Substitutions in a nanobody designed against Gp34.23

The target was the protein Gp34.23, or possibly one domain of it, with this sequence: MNCKKKVEVTQTQAQAIEEGKKHYLKMAHEDSEKVIRICGEFKPWEFMRLVFVAEHFLADIGAKPPWEESFAPLNSISPLDLRRAIKYGYVIKEDVENGKAA

The site was mostly helical, with a hydrophobic face flanked by charged side chains. The binder was a 118-residue nanobody, which began as: ELQLVESGGGLVQAGGSLTVSCAASGFTSIAAAMHWSRQAPGKERELVATIIIIGRIYYADTVKGRFTISRDNAKNTLYLQMNSLKPEDTAMYYCARLDDDEDQLFYWGQGTQVTVSG

A model of the two together, with the target as the first chain:
Amino acid sequence: MNCKKKVEVTQTQAQAIEEGKKHYLKMAHEDSEKVIRICGEFKPWEFMRLVFVAEHFLADIGAKPPWEESFAPLNSISPLDLRRAIKYGYVIKEDVENGKAA
Amino acid sequence: ELQLVESGGGLVQAGGSLTVSCAASGFTSIAAAMHWSRQAPGKERELVATIIIIGRIYYADTVKGRFTISRDNAKNTLYLQMNSLKPEDTAMYYCARLDDDEDQLFYWGQGTQVTVSG
Repeated sequence: MNCKKKVEVTQTQAQAIEEGKKHYLKMAHEDSEKVIRICGEFKPWEFMRLVFVAEHFLADIGAKPPWEESFAPLNSISPLDLRRAIKYGYVIKEDVENGKAA
Repeated sequence: ELQLVESGGGLVQAGGSLTVSCAASGFTSIAAAMHWSRQAPGKERELVATIIIIGRIYYADTVKGRFTISRDNAKNTLYLQMNSLKPEDTAMYYCARLDDDEDQLFYWGQGTQVTVSG
């Protein structure tokens, strides 16, 4: 009951997270030598998590423009919550309200 | 032991140049992102420049065109070349490295002081 819960996100935030994961996984597969150099072996998920979170941190602090279009919902998620959502998953707020993800 | 050690700070006259360095040791991989931040007395820490593993580089507007960030992966060292220095650049300069820590985004160094006199 009082265990720490997964990050709660809206449905549009969830879609933005999944689109971001796809984008950075594609990037990892396009340059596997860079992934190996950075991660020590081919770890596209770790590469995606690190790069996605780093890019979001930059947007969050205004070092680059906010996310636009399908990524815009990320602008309301903290970088730390984004990392947690990628590493440990998330629940959709609407599902929690309906008792589907307790 | 994981360490970020900044060096190269010092006293420099306005209009001068200075390079600060950040040597990383004990880390097993190249950082996904590294950045320089600075904090002047009585002010909040502000981002100066960042470089991420895919080659993207960002500069704060206040330093754009004057400062250059670079990374030597073979030496595990981050650099900040500062040109056309101004008194308002006076600050403690901190290096930060993005790690995959659950509770924080960055591992931070101790800082190196840059003082620009007019």

Every structure and outcome described here came from computational prediction, and none was measured in a laboratory. Residues are numbered sequentially along each chain, without an antibody numbering scheme.

In the starting model, the binder's CDR2 loop laid I52, I53 and I54 against target L58, I38 and V51, respectively. From CDR1, A32 rested on target L50. CDR3 covered target F57 with L105 and F106, formed salt bridges from D100 and D103 to target R49 and R84, and made backbone hydrogen bonds to target R83.

The first mutant combined R56Y and L98R, and as a variant of the starting design it was predicted to be a far weaker binder. Binder R56 had formed a salt bridge with target E55, while L98 in CDR3 had rested on target A54. The mutant could not be placed reliably on the target, so its contacts were unknown. Losing a charge pair and putting a charge on a hydrophobic face were both plausible costs.

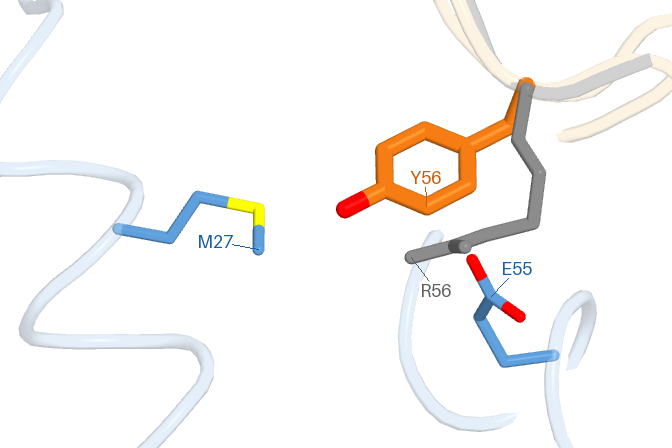
R56Y is overlaid on the earlier pose near target M27 and E55, with the old side chain gray, the new one orange and target residues blue. Throughout, dashed lines are the polar contacts of just the one model drawn; a bond that most other predictions lack is treated as absent in the text.

The next mutant carried I52T and E102F, and versus the starting design it was predicted to be the stronger binder. In CDR2, I52 had touched target E55 and L58, whereas the smaller T52 touched target A54 and L58. In CDR3, E102 had leaned on and hydrogen-bonded to target Y88, whereas F102 made a backbone hydrogen bond to target R83. Binder D100 also gained packing against target R49. Either substitution could have improved the fit, and both were carried forward.

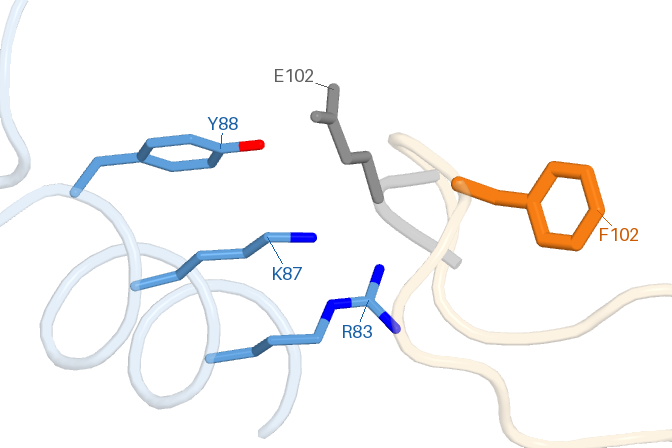
E102F is shown with target R83, K87 and Y88.

Once T52A was made, the predicted interaction was weaker than in the best design so far. Threonine had fitted against target A54 and L58, but alanine only grazed the latter. A salt bridge to target K87 also passed from binder D100 to D101. The position seemed to need more bulk than a methyl group to reach the helix, and T52 stayed.

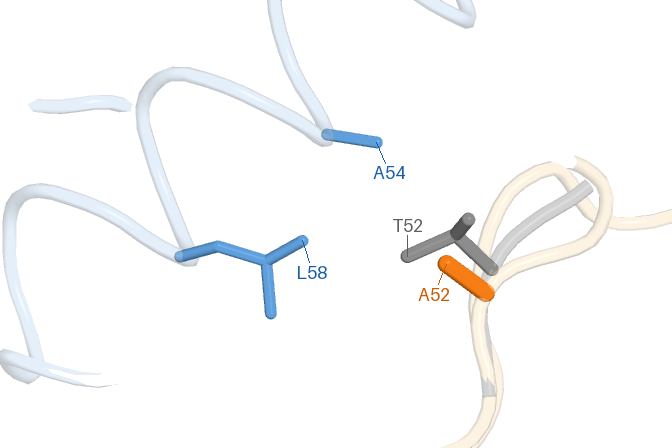
T52A is shown with target A54 and L58.

As a variant of the best design so far, the mutant with D100Y and F102M was computed to be a much weaker binder. D100 had formed salt bridges with target R49 and K87. Tyrosine lay against target L50 and V53 but could not replace that charge pairing, and M102 found no stable partner. The pose shifted, and binder D99 and Q104 lost their backbone hydrogen bonds to target R83, although Y100 gained one. The missing charge was a likely contributor, and neither substitution was kept.

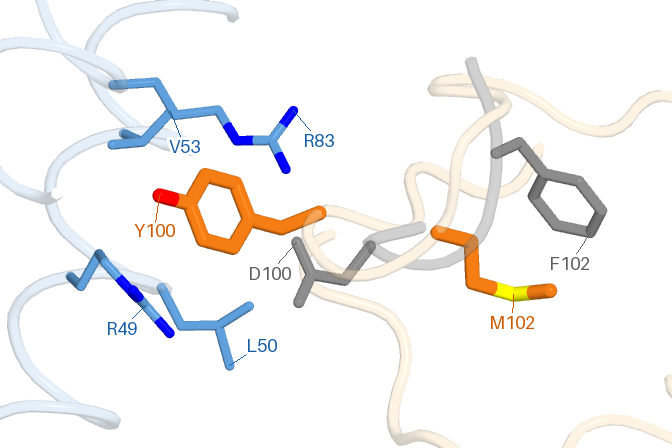
D100Y and F102M are shown with target R49, L50, V53 and R83.

Versus the best design so far, the Q104R mutant was expected to be about as good a binder. Both residues bonded to target R83 through the backbone, which may explain why the side chain mattered little. Elsewhere, binder F102 gained contact with target R84, while binder L98 and D100 lost some packing. Q104 was retained.

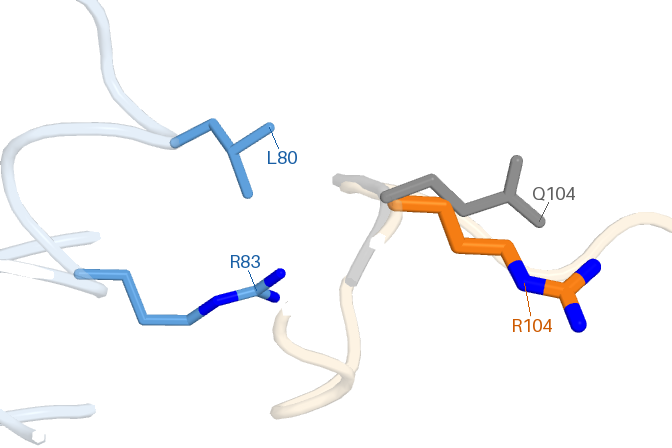
Q104R is shown with target L80 and R83.

Once I30T and L105N were made, the modelled interaction was severely undermined. In CDR1, I30 had touched target C39, and threonine only brushed target I38 and L50. In CDR3, L105 had nestled against target P79 and L80, and asparagine held no lasting contact. Both substitutions made a hydrophobic contact residue more polar, so either could have been responsible, and both were dropped.

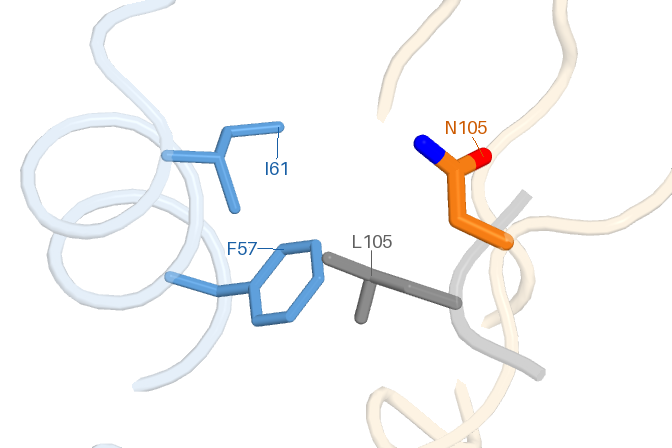
L105N is shown with target F57 and I61.

As a variant of the best design so far, Y58H was predicted to be a stronger binder. Both rings at this CDR2 position rested on A63, in a target loop. With histidine, binder R56 no longer sat close to target K64, and binder L98 lost contact with target A54. Less repulsion between the two positive charges may have helped, but the ring's own contacts did not explain the gain. H58 was carried forward.

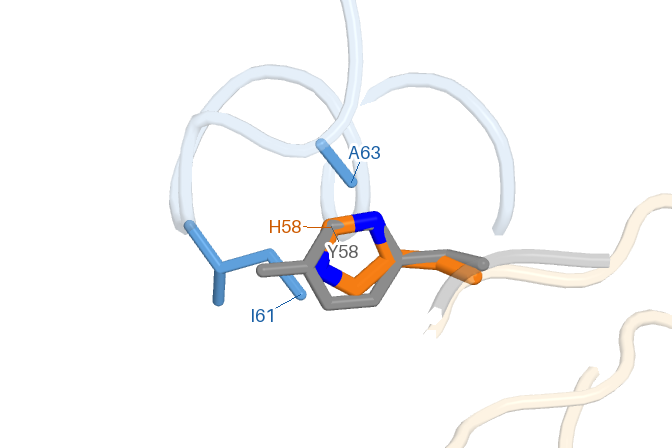
Y58H is shown with target I61 and A63.

Versus the best design so far, the mutant with L98W and F106V was computed to be much the weaker binder. Both CDR3 positions still touched target F57, and tryptophan also reached target V53 and A54. However, binder I30, A32 and T52 lost their contacts with target C39, L50 and A54, respectively. The large indole may have gained its contacts at its neighbors' expense, although its effect could not be separated from that of the smaller V106. Neither was kept.

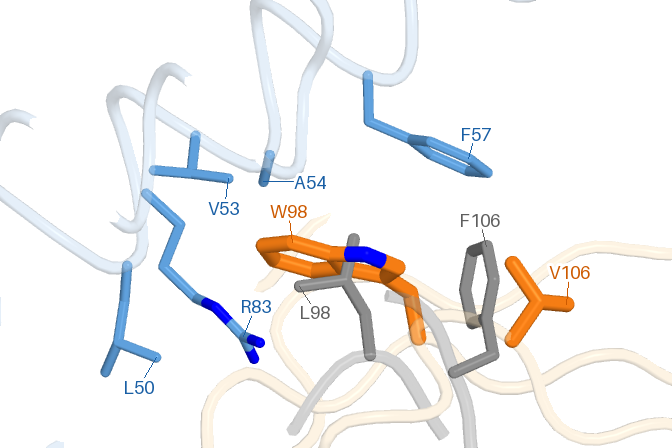
L98W and F106V are shown with target L50, V53, A54, F57 and R83.

Once I30P and Q104E were made, the predicted interaction was strengthened. I30 had by then touched target C39 and L50. Proline kept only the L50 contact, and binder I53 now reached that residue too. E104 preserved the backbone hydrogen bond to target R83. Proline might have stiffened CDR1, and glutamate might have suited the basic surroundings, though the earlier tolerance of arginine argued against a simple charge effect. Both were carried forward.

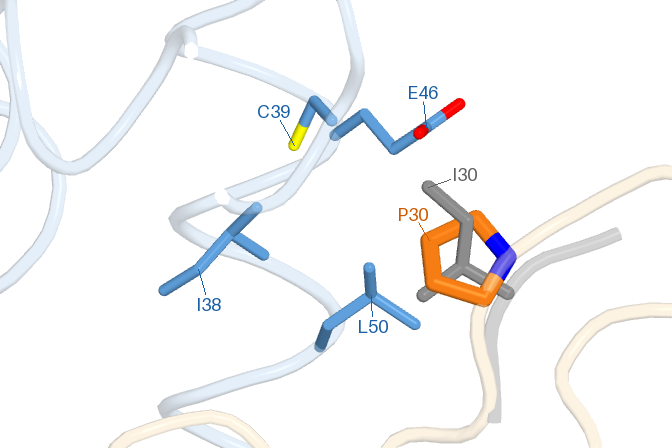
I30P is shown with target I38, C39, E46 and L50.

As a variant of the best design so far, the mutant with A31G and L105Y was expected to bind far more weakly. Binder position 31 only skimmed target L50 with either residue. Tyrosine at 105 lay on target F57 in place of P79 and L80, and binder E104 lost its backbone bond to target R83. The ring perhaps did not fit where leucine had, while glycine may have loosened CDR1. Both were discarded.

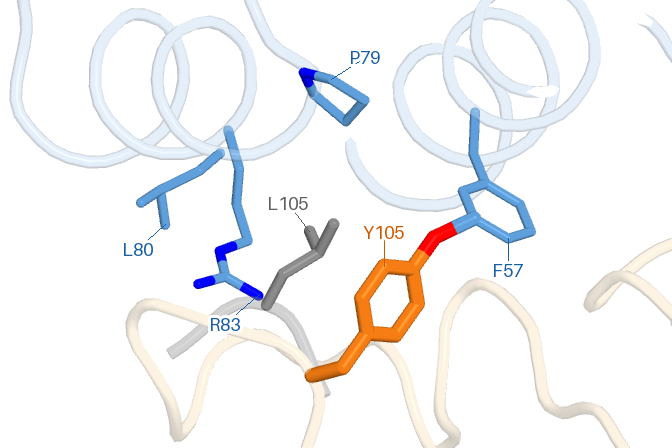
L105Y is shown with target F57, P79, L80 and R83.

Versus the best design so far, the mutant with H58Y and F106V was predicted to be by far the weaker binder. Binder position 58 moved from target A63 to K64, while V106 still touched target F57. The pose shifted, taking binder P30 and A32 off target L50 and binder T52 off target A54. Tyrosine had already fared worse than histidine, so the share owed to valine remained unclear. H58 and F106 stayed.

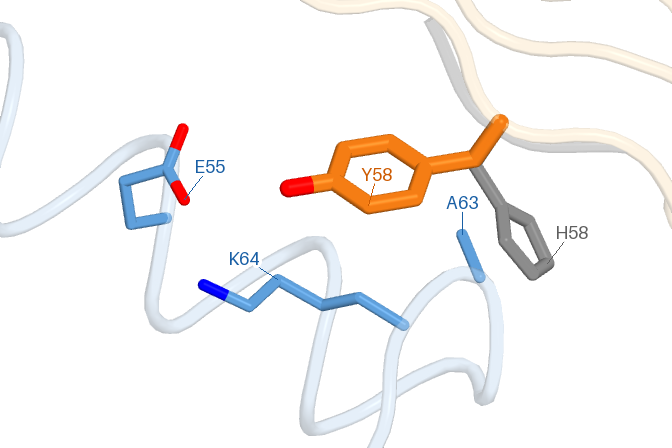
H58Y is shown with target E55, A63 and K64.

Once R56T and D100S were made, the computed interaction was undermined. T56 kept arginine's contact with target L58 but lost the packing and salt bridge with target E55. S100 scarcely reached target R83, giving up the bridges to target R49 and K87. Short neutral side chains apparently could not replace the charge pairs, and neither was adopted.

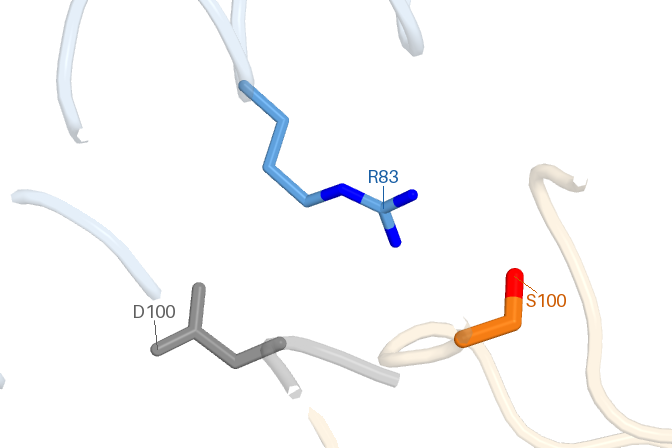
D100S is shown with target R83.

As a variant of the best design so far, the mutant with I53K and L105F was predicted to be a much weaker binder. I53 had lain against target I38 and L50, and L105 against target P79 and L80. No dependable binding pose emerged for the mutant. A charge on a nonpolar patch or a rigid ring in leucine's place could each have been disruptive, and both were left behind.

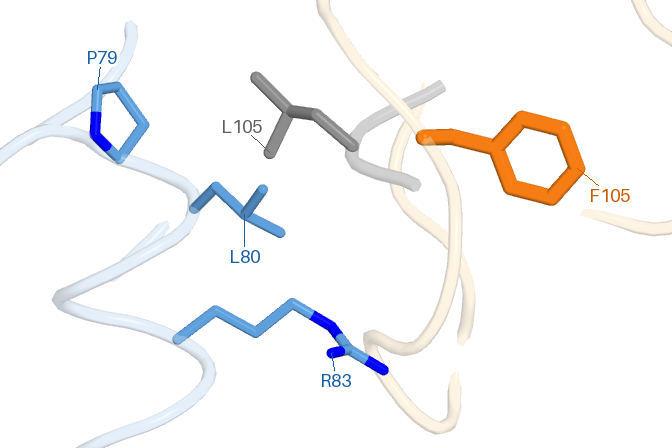
L105F is shown with target P79, L80 and R83.

Versus the best design so far, the mutant with I54L and L98M was computed to be the stronger binder. In CDR2, leucine touched target F47 and V51, just as isoleucine had. M98 kept leucine's contact with target F57 and added V53, perhaps because a flexible, unbranched chain could extend without crowding its neighbors. Neither substitution was tested alone, and both were carried forward.

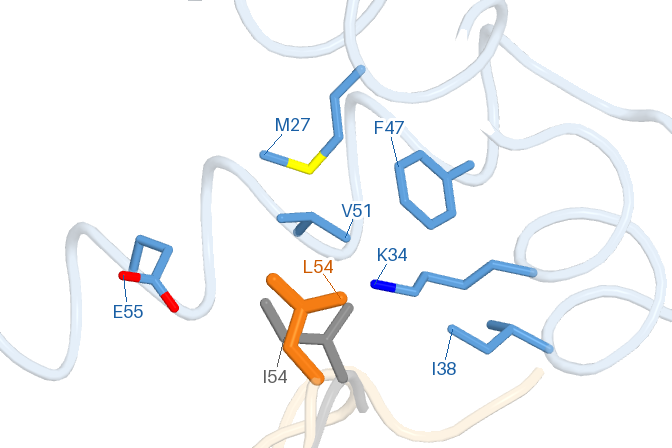
I54L is shown with target M27, K34, I38, F47, V51 and E55.

Once A32F was made, the predicted interaction was greatly weakened. Alanine in CDR1 had touched target L50, and phenylalanine reached target V53 and R83 as well. These added contacts did not account for the decline, but the ring may have crowded a space suited to a methyl group. A32 stayed.

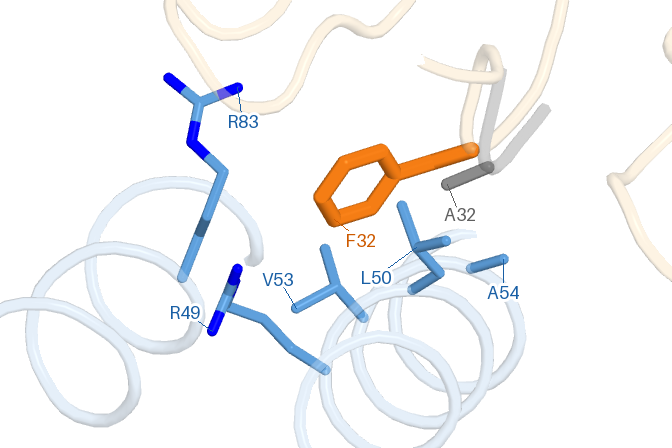
A32F is shown with target R49, L50, V53, A54 and R83.

As a variant of the best design so far, the mutant with M98F and F102D was expected to be a far weaker binder. F98 held target V53 but lost F57. D102 exchanged the backbone bond to target R83 for one to R84, and also engaged target K87 and Y88. Meanwhile, binder D101 lost its salt bridge to target K87, and binder R56 and D100 lost some packing. A poorly fitting ring or competition between neighboring aspartates could have contributed, and neither substitution was kept.

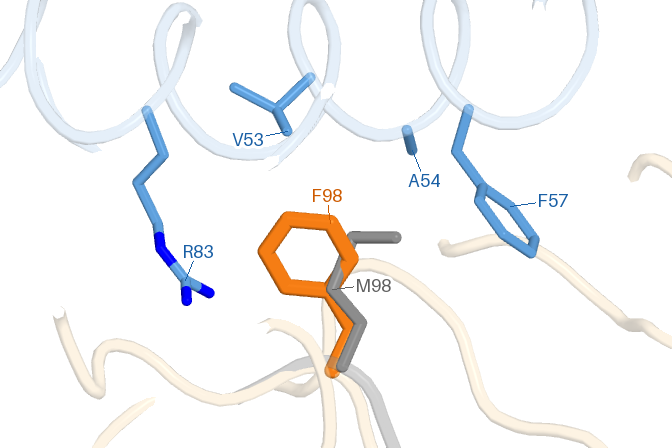
M98F is shown with target V53, A54, F57 and R83.

The best design overall carried I30P, I52T, I54L, Y58H, L98M, E102F and Q104E. It was predicted to bind far better than the start, with a confidently modelled interface. Its sequence was: ELQLVESGGGLVQAGGSLTVSCAASGFTSPAAAMHWSRQAPGKERELVATITILGRIHYADTVKGRFTISRDNAKNTLYLQMNSLKPEDTAMYYCARMDDDFDELFYWGQGTQVTVSG

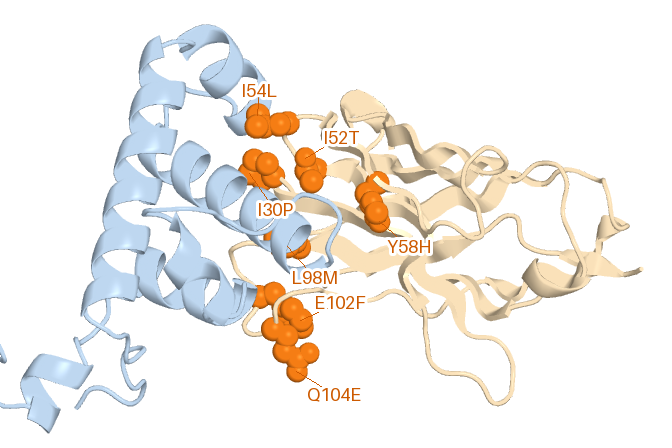
The whole final complex is shown with the target pale blue, the binder pale orange and the side chains that differ from the start as orange spheres.

Taken together, the predictions favored closely sized side chains on the target's hydrophobic face. These were small A32 against target L50, T52 against target A54 and L58, aliphatic I53 and L54 around target V51, M98 and F106 on target F57, and L105 on target P79 and L80. Histidine was preferred to tyrosine at binder position 58. Around that core, the favored designs paired binder R56 with target E55, kept acidic D100 and D101 by the basic patch of target R49 and K87, and held the CDR3 backbone against target R83.

The predictions disfavored enlarging binder A32 to phenylalanine or trimming T52 to alanine. Paired substitutions also argued, less directly, against aromatic rings at binder positions 98 and 105, positive charges at 53 and 98, a polar residue at 105, valine at 106, and removing the charges at 56 and 100. Extra contacts at one position were a poor guide unless the rest of the modelled interface still fitted.